# A nanobody against HypC, substitution by substitution

The target was HypC from Bacillota, a small hydrogenase expression/formation protein.

Target sequence: MCVALPGTVIEVRDKDATVDFNGNTVNARTGLVDVQKGDRVLVHAGCIMQKVSESEAEEIERLFKELEAI

Starting nanobody (VHH): EVQLVESGGGVVQPGGSLRLSCAASGFTIKGSDMSWVRQAPGKGPEWVSSILGLIDYPLYADSVKGRFTISRDNSKNTLYLQMNSLRPEDTALYYCAKEGFPYFDFGPYSSQGTLVTVSS

The two are predicted to dock like this:
């Protein structure tokens, strides 16, 4: 699934978490940031990189949509 | 071959400022996702900041938000981290990383990093 858009954490385990991208799930490593179920996150190279606010997630999605329109 | 060389670390007092540089070679940082990660003595690695290269969007860990600014100079192929209002807990070895590059997976980085020490 695309790593450019924010996902949602749906399950957290000891060293990794399940992240949902509009119905497509991936397992991603944790450790760089503290995450919990419901957090919006970015995943890169199999690792949760950033916890983002809902407003940041919306802004990221908007900017990618604008880039696509060009 | 991808290489990242960090510089700009040093010893500063609390409240001070430093700018870290990360000179990249073997790829173009324009359009790349780039990150700063730090590791304090005796602790695991901690993500600090990223820039999402396609949309030029900066992200920060809550602990540094409002104090640190990530940026890049595409003409110099160099990533920067401007660190203001430094605190003792910012003391760490700082690394830059190319996201999606194998060396970001928390294994040993091939680069030396640049050491930042904040002490009164």
């Amino acid at each position: 699934m695309c790593v450019a858009l924010p996902g949602t954490v749906i399950e957290v385990r000891d060293k990794d978490a399940t992240v949902d991208f509009n119905g497509n799930t991936v397992n991603a490593r944790t450790g760089l940031v503290d995450v919990q179920k419901g957090d919006r996150v970015l995943v890169h190279a199999g690792c949760i990189m950033q916890k983002v606010s809902e407003s940041e997630a919306e802004e990221i999605e908007r900017l990618f949509k604008e880039l696509e329109a060009i | 071959e991808v290489q990242l060389v960090e510089s700009g670390g040093g010893v500063v007092q609390p409240g001070g400022s430093l700018r870290l540089s990360c000179a990249a070679s073997g790829f173009t940082i324009k359009g790349s996702d780039m990150s700063w990660v730090r590791q304090a003595p005796g602790k695991g690695p901690e993500w600090v900041s990223s820039i999402l290269g396609l949309i030029d969007y900066p992200l920060y860990a809550d602990s540094v938000k409002g104090r640190f600014t990530i940026s890049r100079d595409n003409s110099k192929n160099t990533l920067y981290l401007q660190m203001n209002s430094l605190r003792p807990e910012d003391t760490a070895l700082y690394y830059c990383a190319k996201e999606g590059f194998p060396y970001f997976d928390f294994g040993p980085y091939s680069s030396q990093g640049t050491l930042v020490t904040v002490s009164s």

The site on HypC spanned a helix bearing E56, E59, I60, L63 and F64, strands bearing R29, L42, H44, M49, Q50 and V52, and a loop bearing L32. Numbering is sequential along each chain and follows no antibody scheme. The binder's variable loops are called CDR1, CDR2 and CDR3.

Structures and outcomes alike were computed, not measured: each change was judged by how a structure prediction model rated the interface. Every candidate was made from, and compared with, the parent sequence, meaning the best design up to that point.

## 1. D33->P and F106->R

With D33->P in CDR1 and F106->R in CDR3, the candidate came out far behind in the prediction. Binder D33 had rested against target H44, while F106 had no consistent partner. The candidate could not be placed reliably on HypC. Proline restricts the backbone and may have distorted CDR1, though the arginine could also have contributed. Both substitutions were dropped.

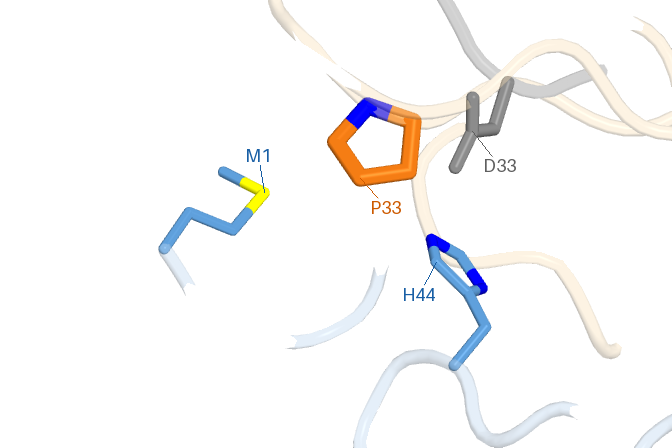
Binder D33->P is shown near target M1 and H44, with the old side chain gray, the new one orange and target residues blue. Here and below, any dashes link polar atoms that lie close in one sampled model; the text goes by what most predictions agree on, which may be fewer bonds.

## 2. L59->F and D105->T

Predicted affinity decreased sharply with L59->F at the end of CDR2 and D105->T in CDR3, so neither was kept. Binder L59 had lain against target Q50, V52 and I60, and binder D105 had formed a salt bridge with target R29. No dependable binding arrangement emerged. Threonine cannot replace that charge, and phenylalanine may have been too bulky for the leucine's place.

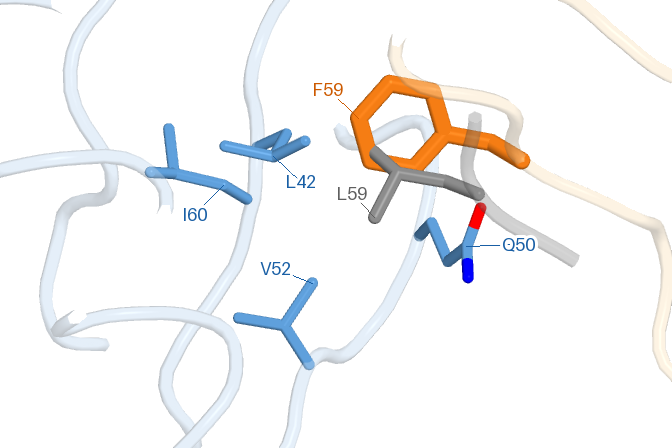
Binder L59->F is shown among target L42, Q50, V52 and I60.

## 3. Y57->R and D105->S

Combining Y57->R in CDR2 with D105->S gave a candidate that scored far below the parent sequence and was discarded. Binder Y57 had covered E59, I60 and L63 on the target helix. The new complex was too uncertain to interpret. Arginine might in principle pair with target E59, but it lacks the aromatic ring, and serine removed the charge facing target R29.

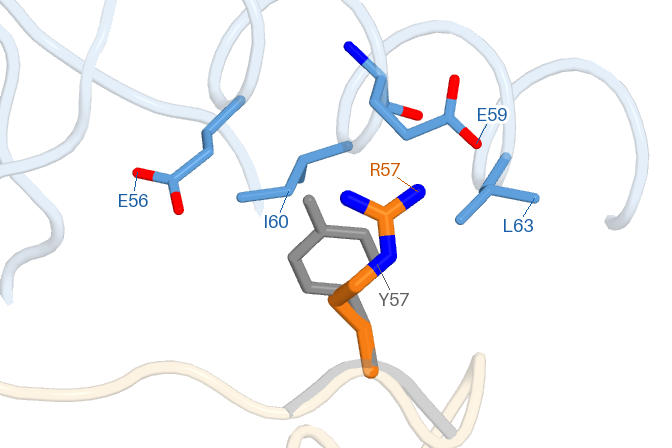
Binder Y57->R is overlaid on the parent's pose beside target E56, E59, I60 and L63.

## 4. I55->V and D105->L

The candidate carrying I55->V in CDR2 and D105->L was expected to be a weaker binder, and the parent sequence stayed. Binder I55 had nestled against target I60, L63 and F64; the new contacts could not be established. Valine offers that hydrophobic patch less surface, and leucine cannot form a salt bridge. The repeated setbacks suggested that binder D105 mattered, although it had never changed alone.

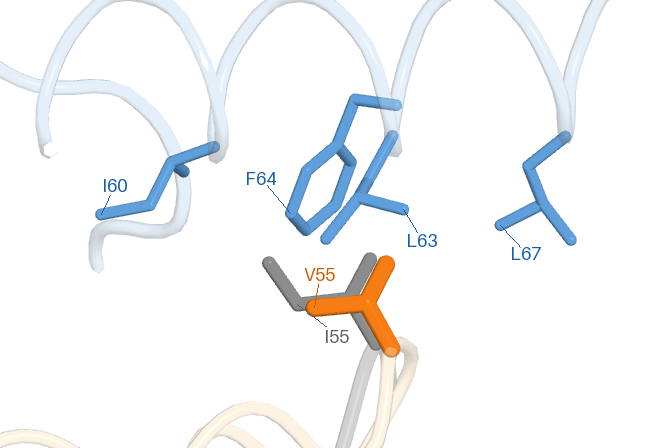
Binder I55->V faces target I60, L63, F64 and L67.

## 5. G31->D and F104->V

With G31->D in CDR1 and F104->V in CDR3, predicted affinity increased. Binder position 31 had no persistent contact as either glycine or aspartate. Binder F104 had leaned on target L32, whereas valine found no regular partner. The contacts therefore did not explain the gain, though they suggested that this aromatic ring was dispensable. Both substitutions entered the parent sequence.

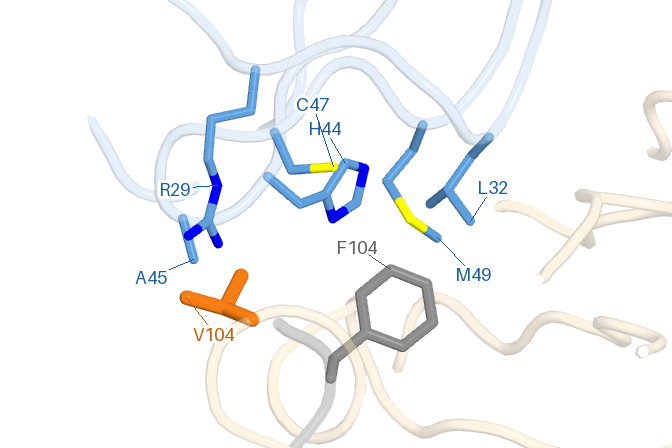
Binder F104->V is shown with target R29, L32, H44, A45, C47 and M49.

## 6. G100->R and Y103->S

The CDR3 substitutions G100->R and Y103->S put the candidate far behind in the prediction, and it was set aside. Binder G100 had only grazed target H44, and binder Y103 had no stable contact. The model gave no trustworthy placement afterwards. Arginine may have needed more room than glycine left, or losing the tyrosine may have unsettled the loop.

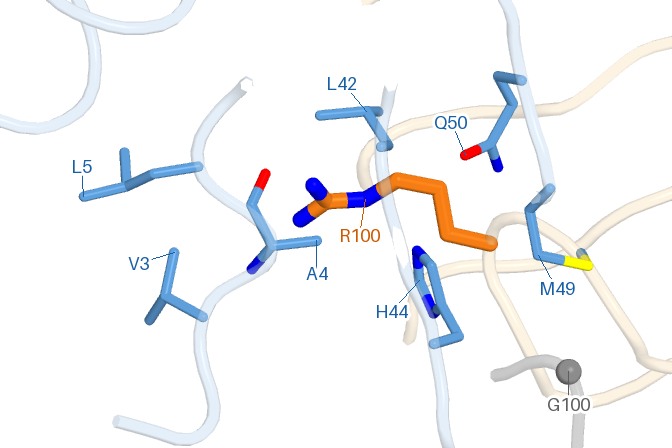
Binder G100->R is overlaid on the parent's pose near target L42, H44, M49 and Q50.

## 7. Y57->N and L59->M

Y57->N together with L59->M scored far below the parent sequence, which was retained. Binder Y57 had contacted target E59, I60 and L63, and binder L59 had contacted target Q50, V52, E56 and I60. Where the candidate would sit was unclear. Small, polar asparagine probably covered the helix poorly, while methionine exchanged a branched side chain for a more flexible one.

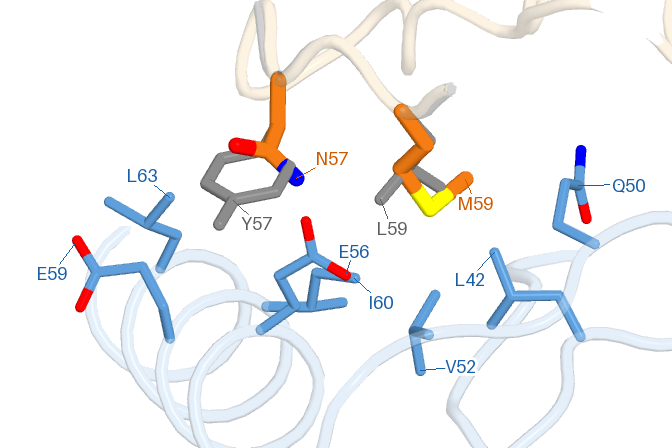
Binder Y57->N and L59->M are overlaid on the parent's pose beside target Q50, V52, E56, E59, I60 and L63.

## 8. E99->R and G100->V

The adjacent CDR3 substitutions E99->R and G100->V brought a large decrease in predicted affinity and were rejected. Both original residues had lightly brushed target H44, but their replacements could not be located with confidence. Reversing a charge and adding a branched side chain could each have disturbed this region. Light contact need not mean that there is space to fill.

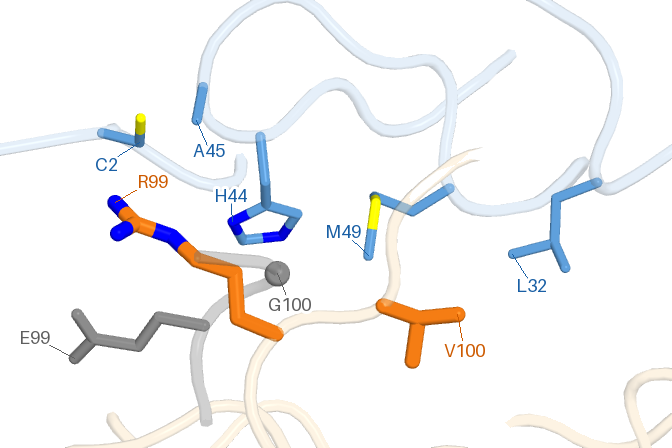
Binder E99->R and G100->V appear with target C2, L32, H44, A45 and M49.

## 9. L52->I and V104->M

With L52->I in CDR2 and V104->M in CDR3, the candidate came out behind in the prediction and was not carried forward. Binder L52 had spanned target L42 and I60, linking strand and helix. The new binding geometry was unresolved. Isoleucine branches closer to the backbone and may have fitted less well, but its effect could not be separated from the methionine's.

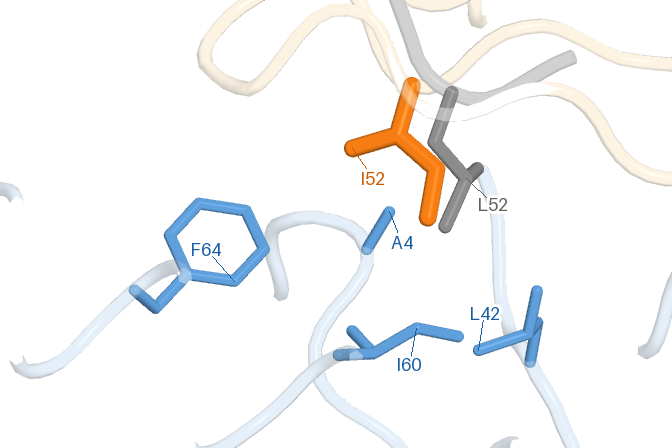
Binder L52->I is shown among target A4, L42, I60 and F64.

## 10. L52->M and L59->F

L52->M and L59->F were expected to make a much weaker binder, leaving the parent sequence unchanged. Both leucines had met target I60, with binder L52 also reaching target L42 and binder L59 reaching target Q50, V52 and E56. Although the replacements were hydrophobic, no convincing complex was predicted. Shape probably mattered here as well as nonpolar character.

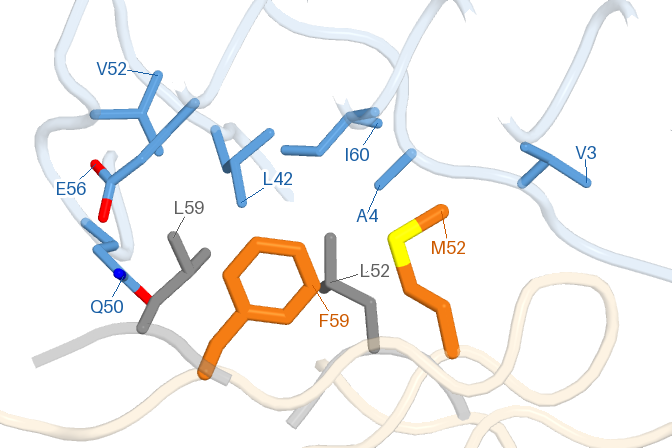
Binder L52->M and L59->F appear near target L42, Q50, V52, E56 and I60.

## 11. V104->D and P108->K

With V104->D and P108->K in CDR3, the candidate came out far ahead in the prediction and became the parent sequence. Neither original residue had held a consistent contact. Binder D104 now just reached target R29, while binder K108 remained without a partner.

The wider interface also shifted. Binder D33 gained a hydrogen bond to target H44, binder V37 met target L32, and binder F101 settled against target R29. Meanwhile, binder W47 lost target M49 and binder L59 lost target I60. Extra negative charge near the arginine may have helped, and removing proline may have let CDR3 reposition, but neither substitution could be credited alone.

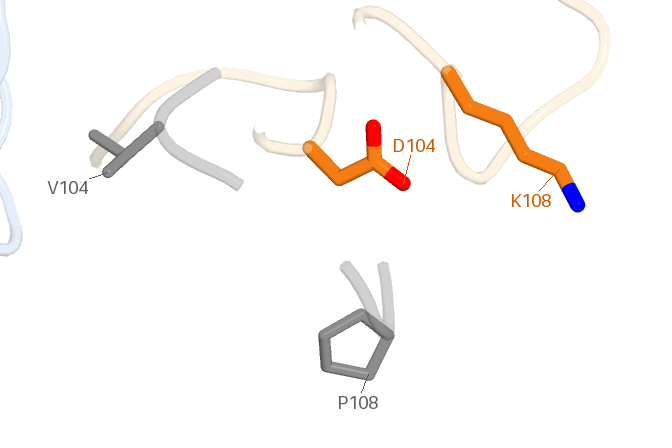
Binder V104->D and P108->K are shown with the old binder overlaid on the new pose and no target residue close enough to draw.

## 12. I55->L and Y57->F

The CDR2 pair I55->L and Y57->F scored far below the parent sequence and was dropped. Binder position 55 still contacted target I60, L63 and F64, and position 57 still contacted target E59, I60 and L63. These unchanged partners left the loss unexplained. Altered branching or the missing tyrosine hydroxyl may have mattered, even though both substitutions were chemically conservative.

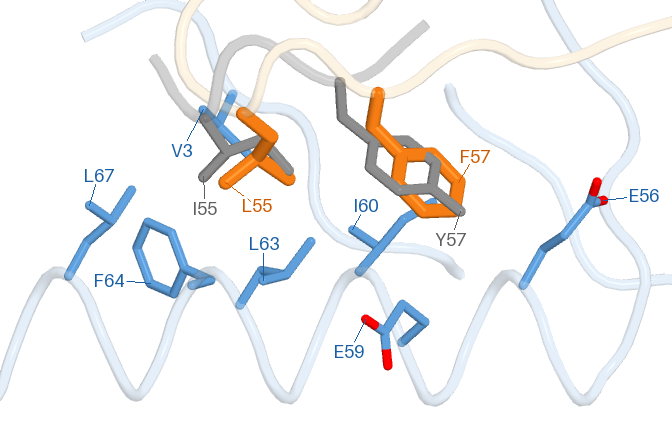
Binder I55->L and Y57->F face target E56, E59, I60, L63, F64 and L67.

## 13. L52->W and L59->T

Predicted affinity decreased greatly with L52->W and L59->T, so both leucines stayed. Binder L52 had fitted against target L42 and I60, and binder L59 against target V52 and E56. The candidate's position on HypC was uncertain. Tryptophan may have overfilled one space, while the smaller, more polar threonine may have left the other poorly covered.

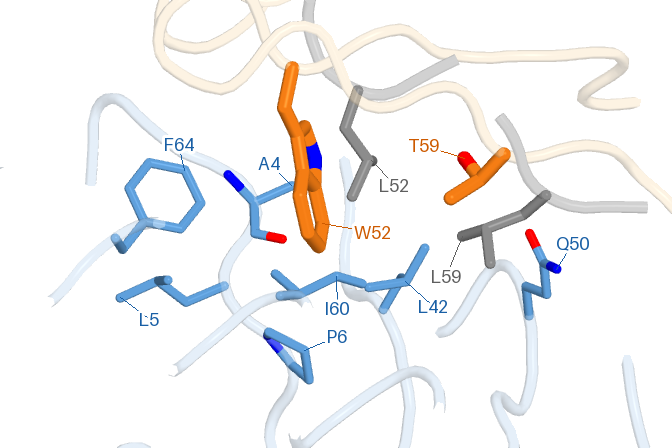
Binder L52->W and L59->T are shown near target L42, Q50, I60 and F64.

## 14. S35->Y and I55->H

A much weaker binder was expected from S35->Y, at the end of CDR1, combined with I55->H. Binder S35 had skimmed target M49 and Q50, while binder I55 had engaged target I60, L63 and F64. No reliable complex emerged. Tyrosine may have crowded the target strand, and polar histidine was probably a poor match for the hydrophobic helix face. Neither was kept.

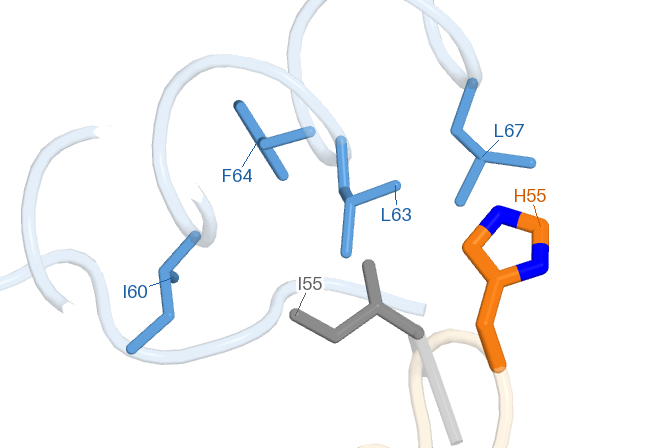
Binder I55->H is shown beside target I60, L63, F64 and L67.

## 15. G100->D and Y103->P

G100->D and Y103->P left the candidate far behind in the prediction, and it was discarded. Binder G100 had made glancing contact with target H44, A45, C47 and M49, as had binder Y103 with target R29, G31 and L32. The new contacts were indeterminate. Aspartate may have forced a charge into a tight space, and proline may have bent CDR3 unfavorably.

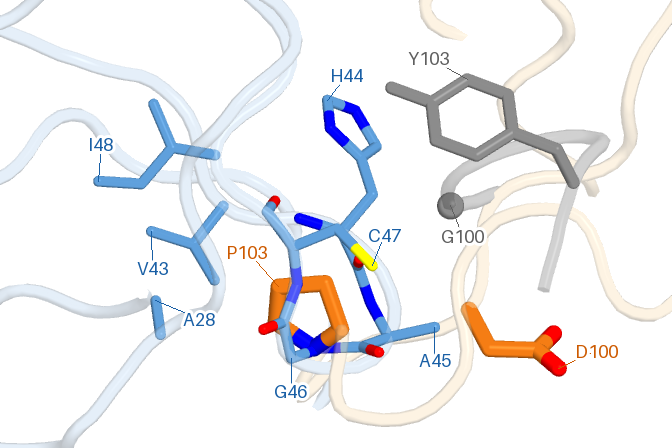
Binder G100->D and Y103->P are overlaid on the parent's pose near target H44, A45, G46, C47 and I48.

## 16. L52->I and Y103->F

The candidate with L52->I and Y103->F scored far below the parent sequence and was not adopted. Binder position 52 kept target I60 but exchanged L42 for F64. Binder F103 did not maintain the tyrosine's faint contacts with target R29, G31 and L32. Both candidates containing I52 had lost ground, consistent with a preference for leucine, although neither isolated that substitution.

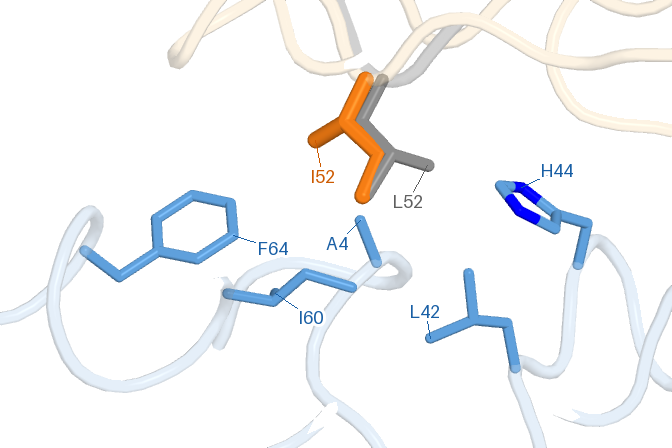
Binder L52->I appears with target A4, L42, H44, I60 and F64.

## 17. S50->T and G100->I

With S50->T at the start of CDR2 and G100->I, predicted affinity decreased steeply, and the parent sequence stood. Binder S50 had lain against target Q50 and hydrogen-bonded to it, while binder G100 had brushed target H44, A45, C47 and M49. The model could not settle the candidate's placement. Threonine retains a hydroxyl, but its extra methyl group, or the much larger isoleucine, may have caused crowding.

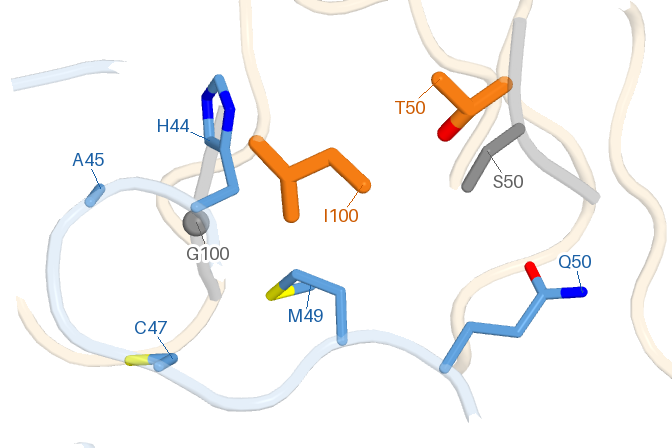
Binder S50->T and G100->I are shown with target H44, A45, C47, M49 and Q50.

## 18. L54->F and F101->V

L54->F in CDR2 and F101->V in CDR3 came out far behind in the prediction and were dropped. Binder L54 had touched target F64, and binder F101 had spread across target R29, T30, L32, C47 and M49. The resulting arrangement was too doubtful to read. Valine probably could not cover the ring's broad footprint, and the added bulk at position 54 may also have hurt.

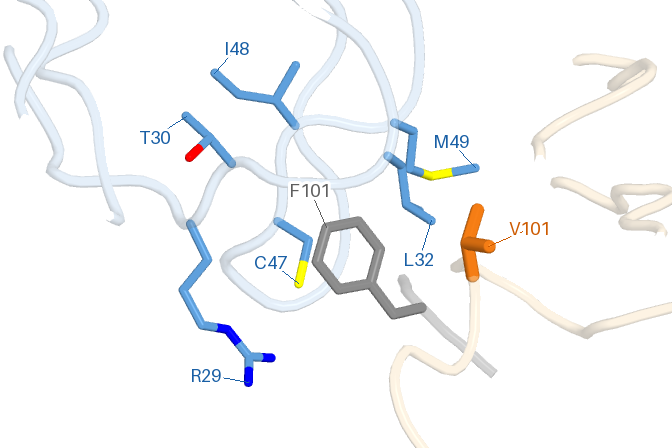
Binder F101->V is shown among target R29, T30, L32, C47, I48 and M49.

## What HypC wants from a binder

The best design was candidate 11, which differed from the start by G31->D, F104->D and P108->K. It came out far ahead of the starting nanobody in the prediction, with moderate confidence in its modelled interface.

Final sequence: EVQLVESGGGVVQPGGSLRLSCAASGFTIKDSDMSWVRQAPGKGPEWVSSILGLIDYPLYADSVKGRFTISRDNSKNTLYLQMNSLRPEDTALYYCAKEGFPYDDFGKYSSQGTLVTVSS

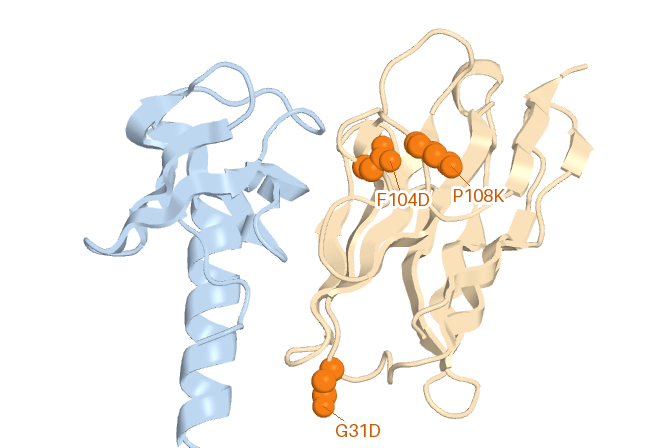
The final complex is shown with the target pale blue, the binder pale orange and side chains that differ from the start as orange spheres.

The predictions favored closely fitted hydrophobic side chains along the target helix and neighboring strands. Binder L52, L54, I55 and Y57 together covered target L42, I60, L63 and F64, while binder L59 met target V52 and E56. Elsewhere, binder framework residues V37, P45 and W47 gathered around target L32, and the ring of binder F101 reached from target R29 to M49.

The favored polar contacts were salt bridges from binder D105 to target R29 and from binder K65 to target E56, plus hydrogen bonds from binder D33 to target H44 and from binder S50 to target Q50.

The predictions argued against reshaping the binder's hydrophobic CDR2 residues, even conservatively, and against replacing G100, shrinking F101, removing the charge of D105 or introducing proline at 33 or 103. Because substitutions always came in pairs, each of these preferences remained an inference. Predicted gains came from keeping the central residues and changing peripheral ones, ending with aspartate at binder positions 31 and 104 and lysine at 108.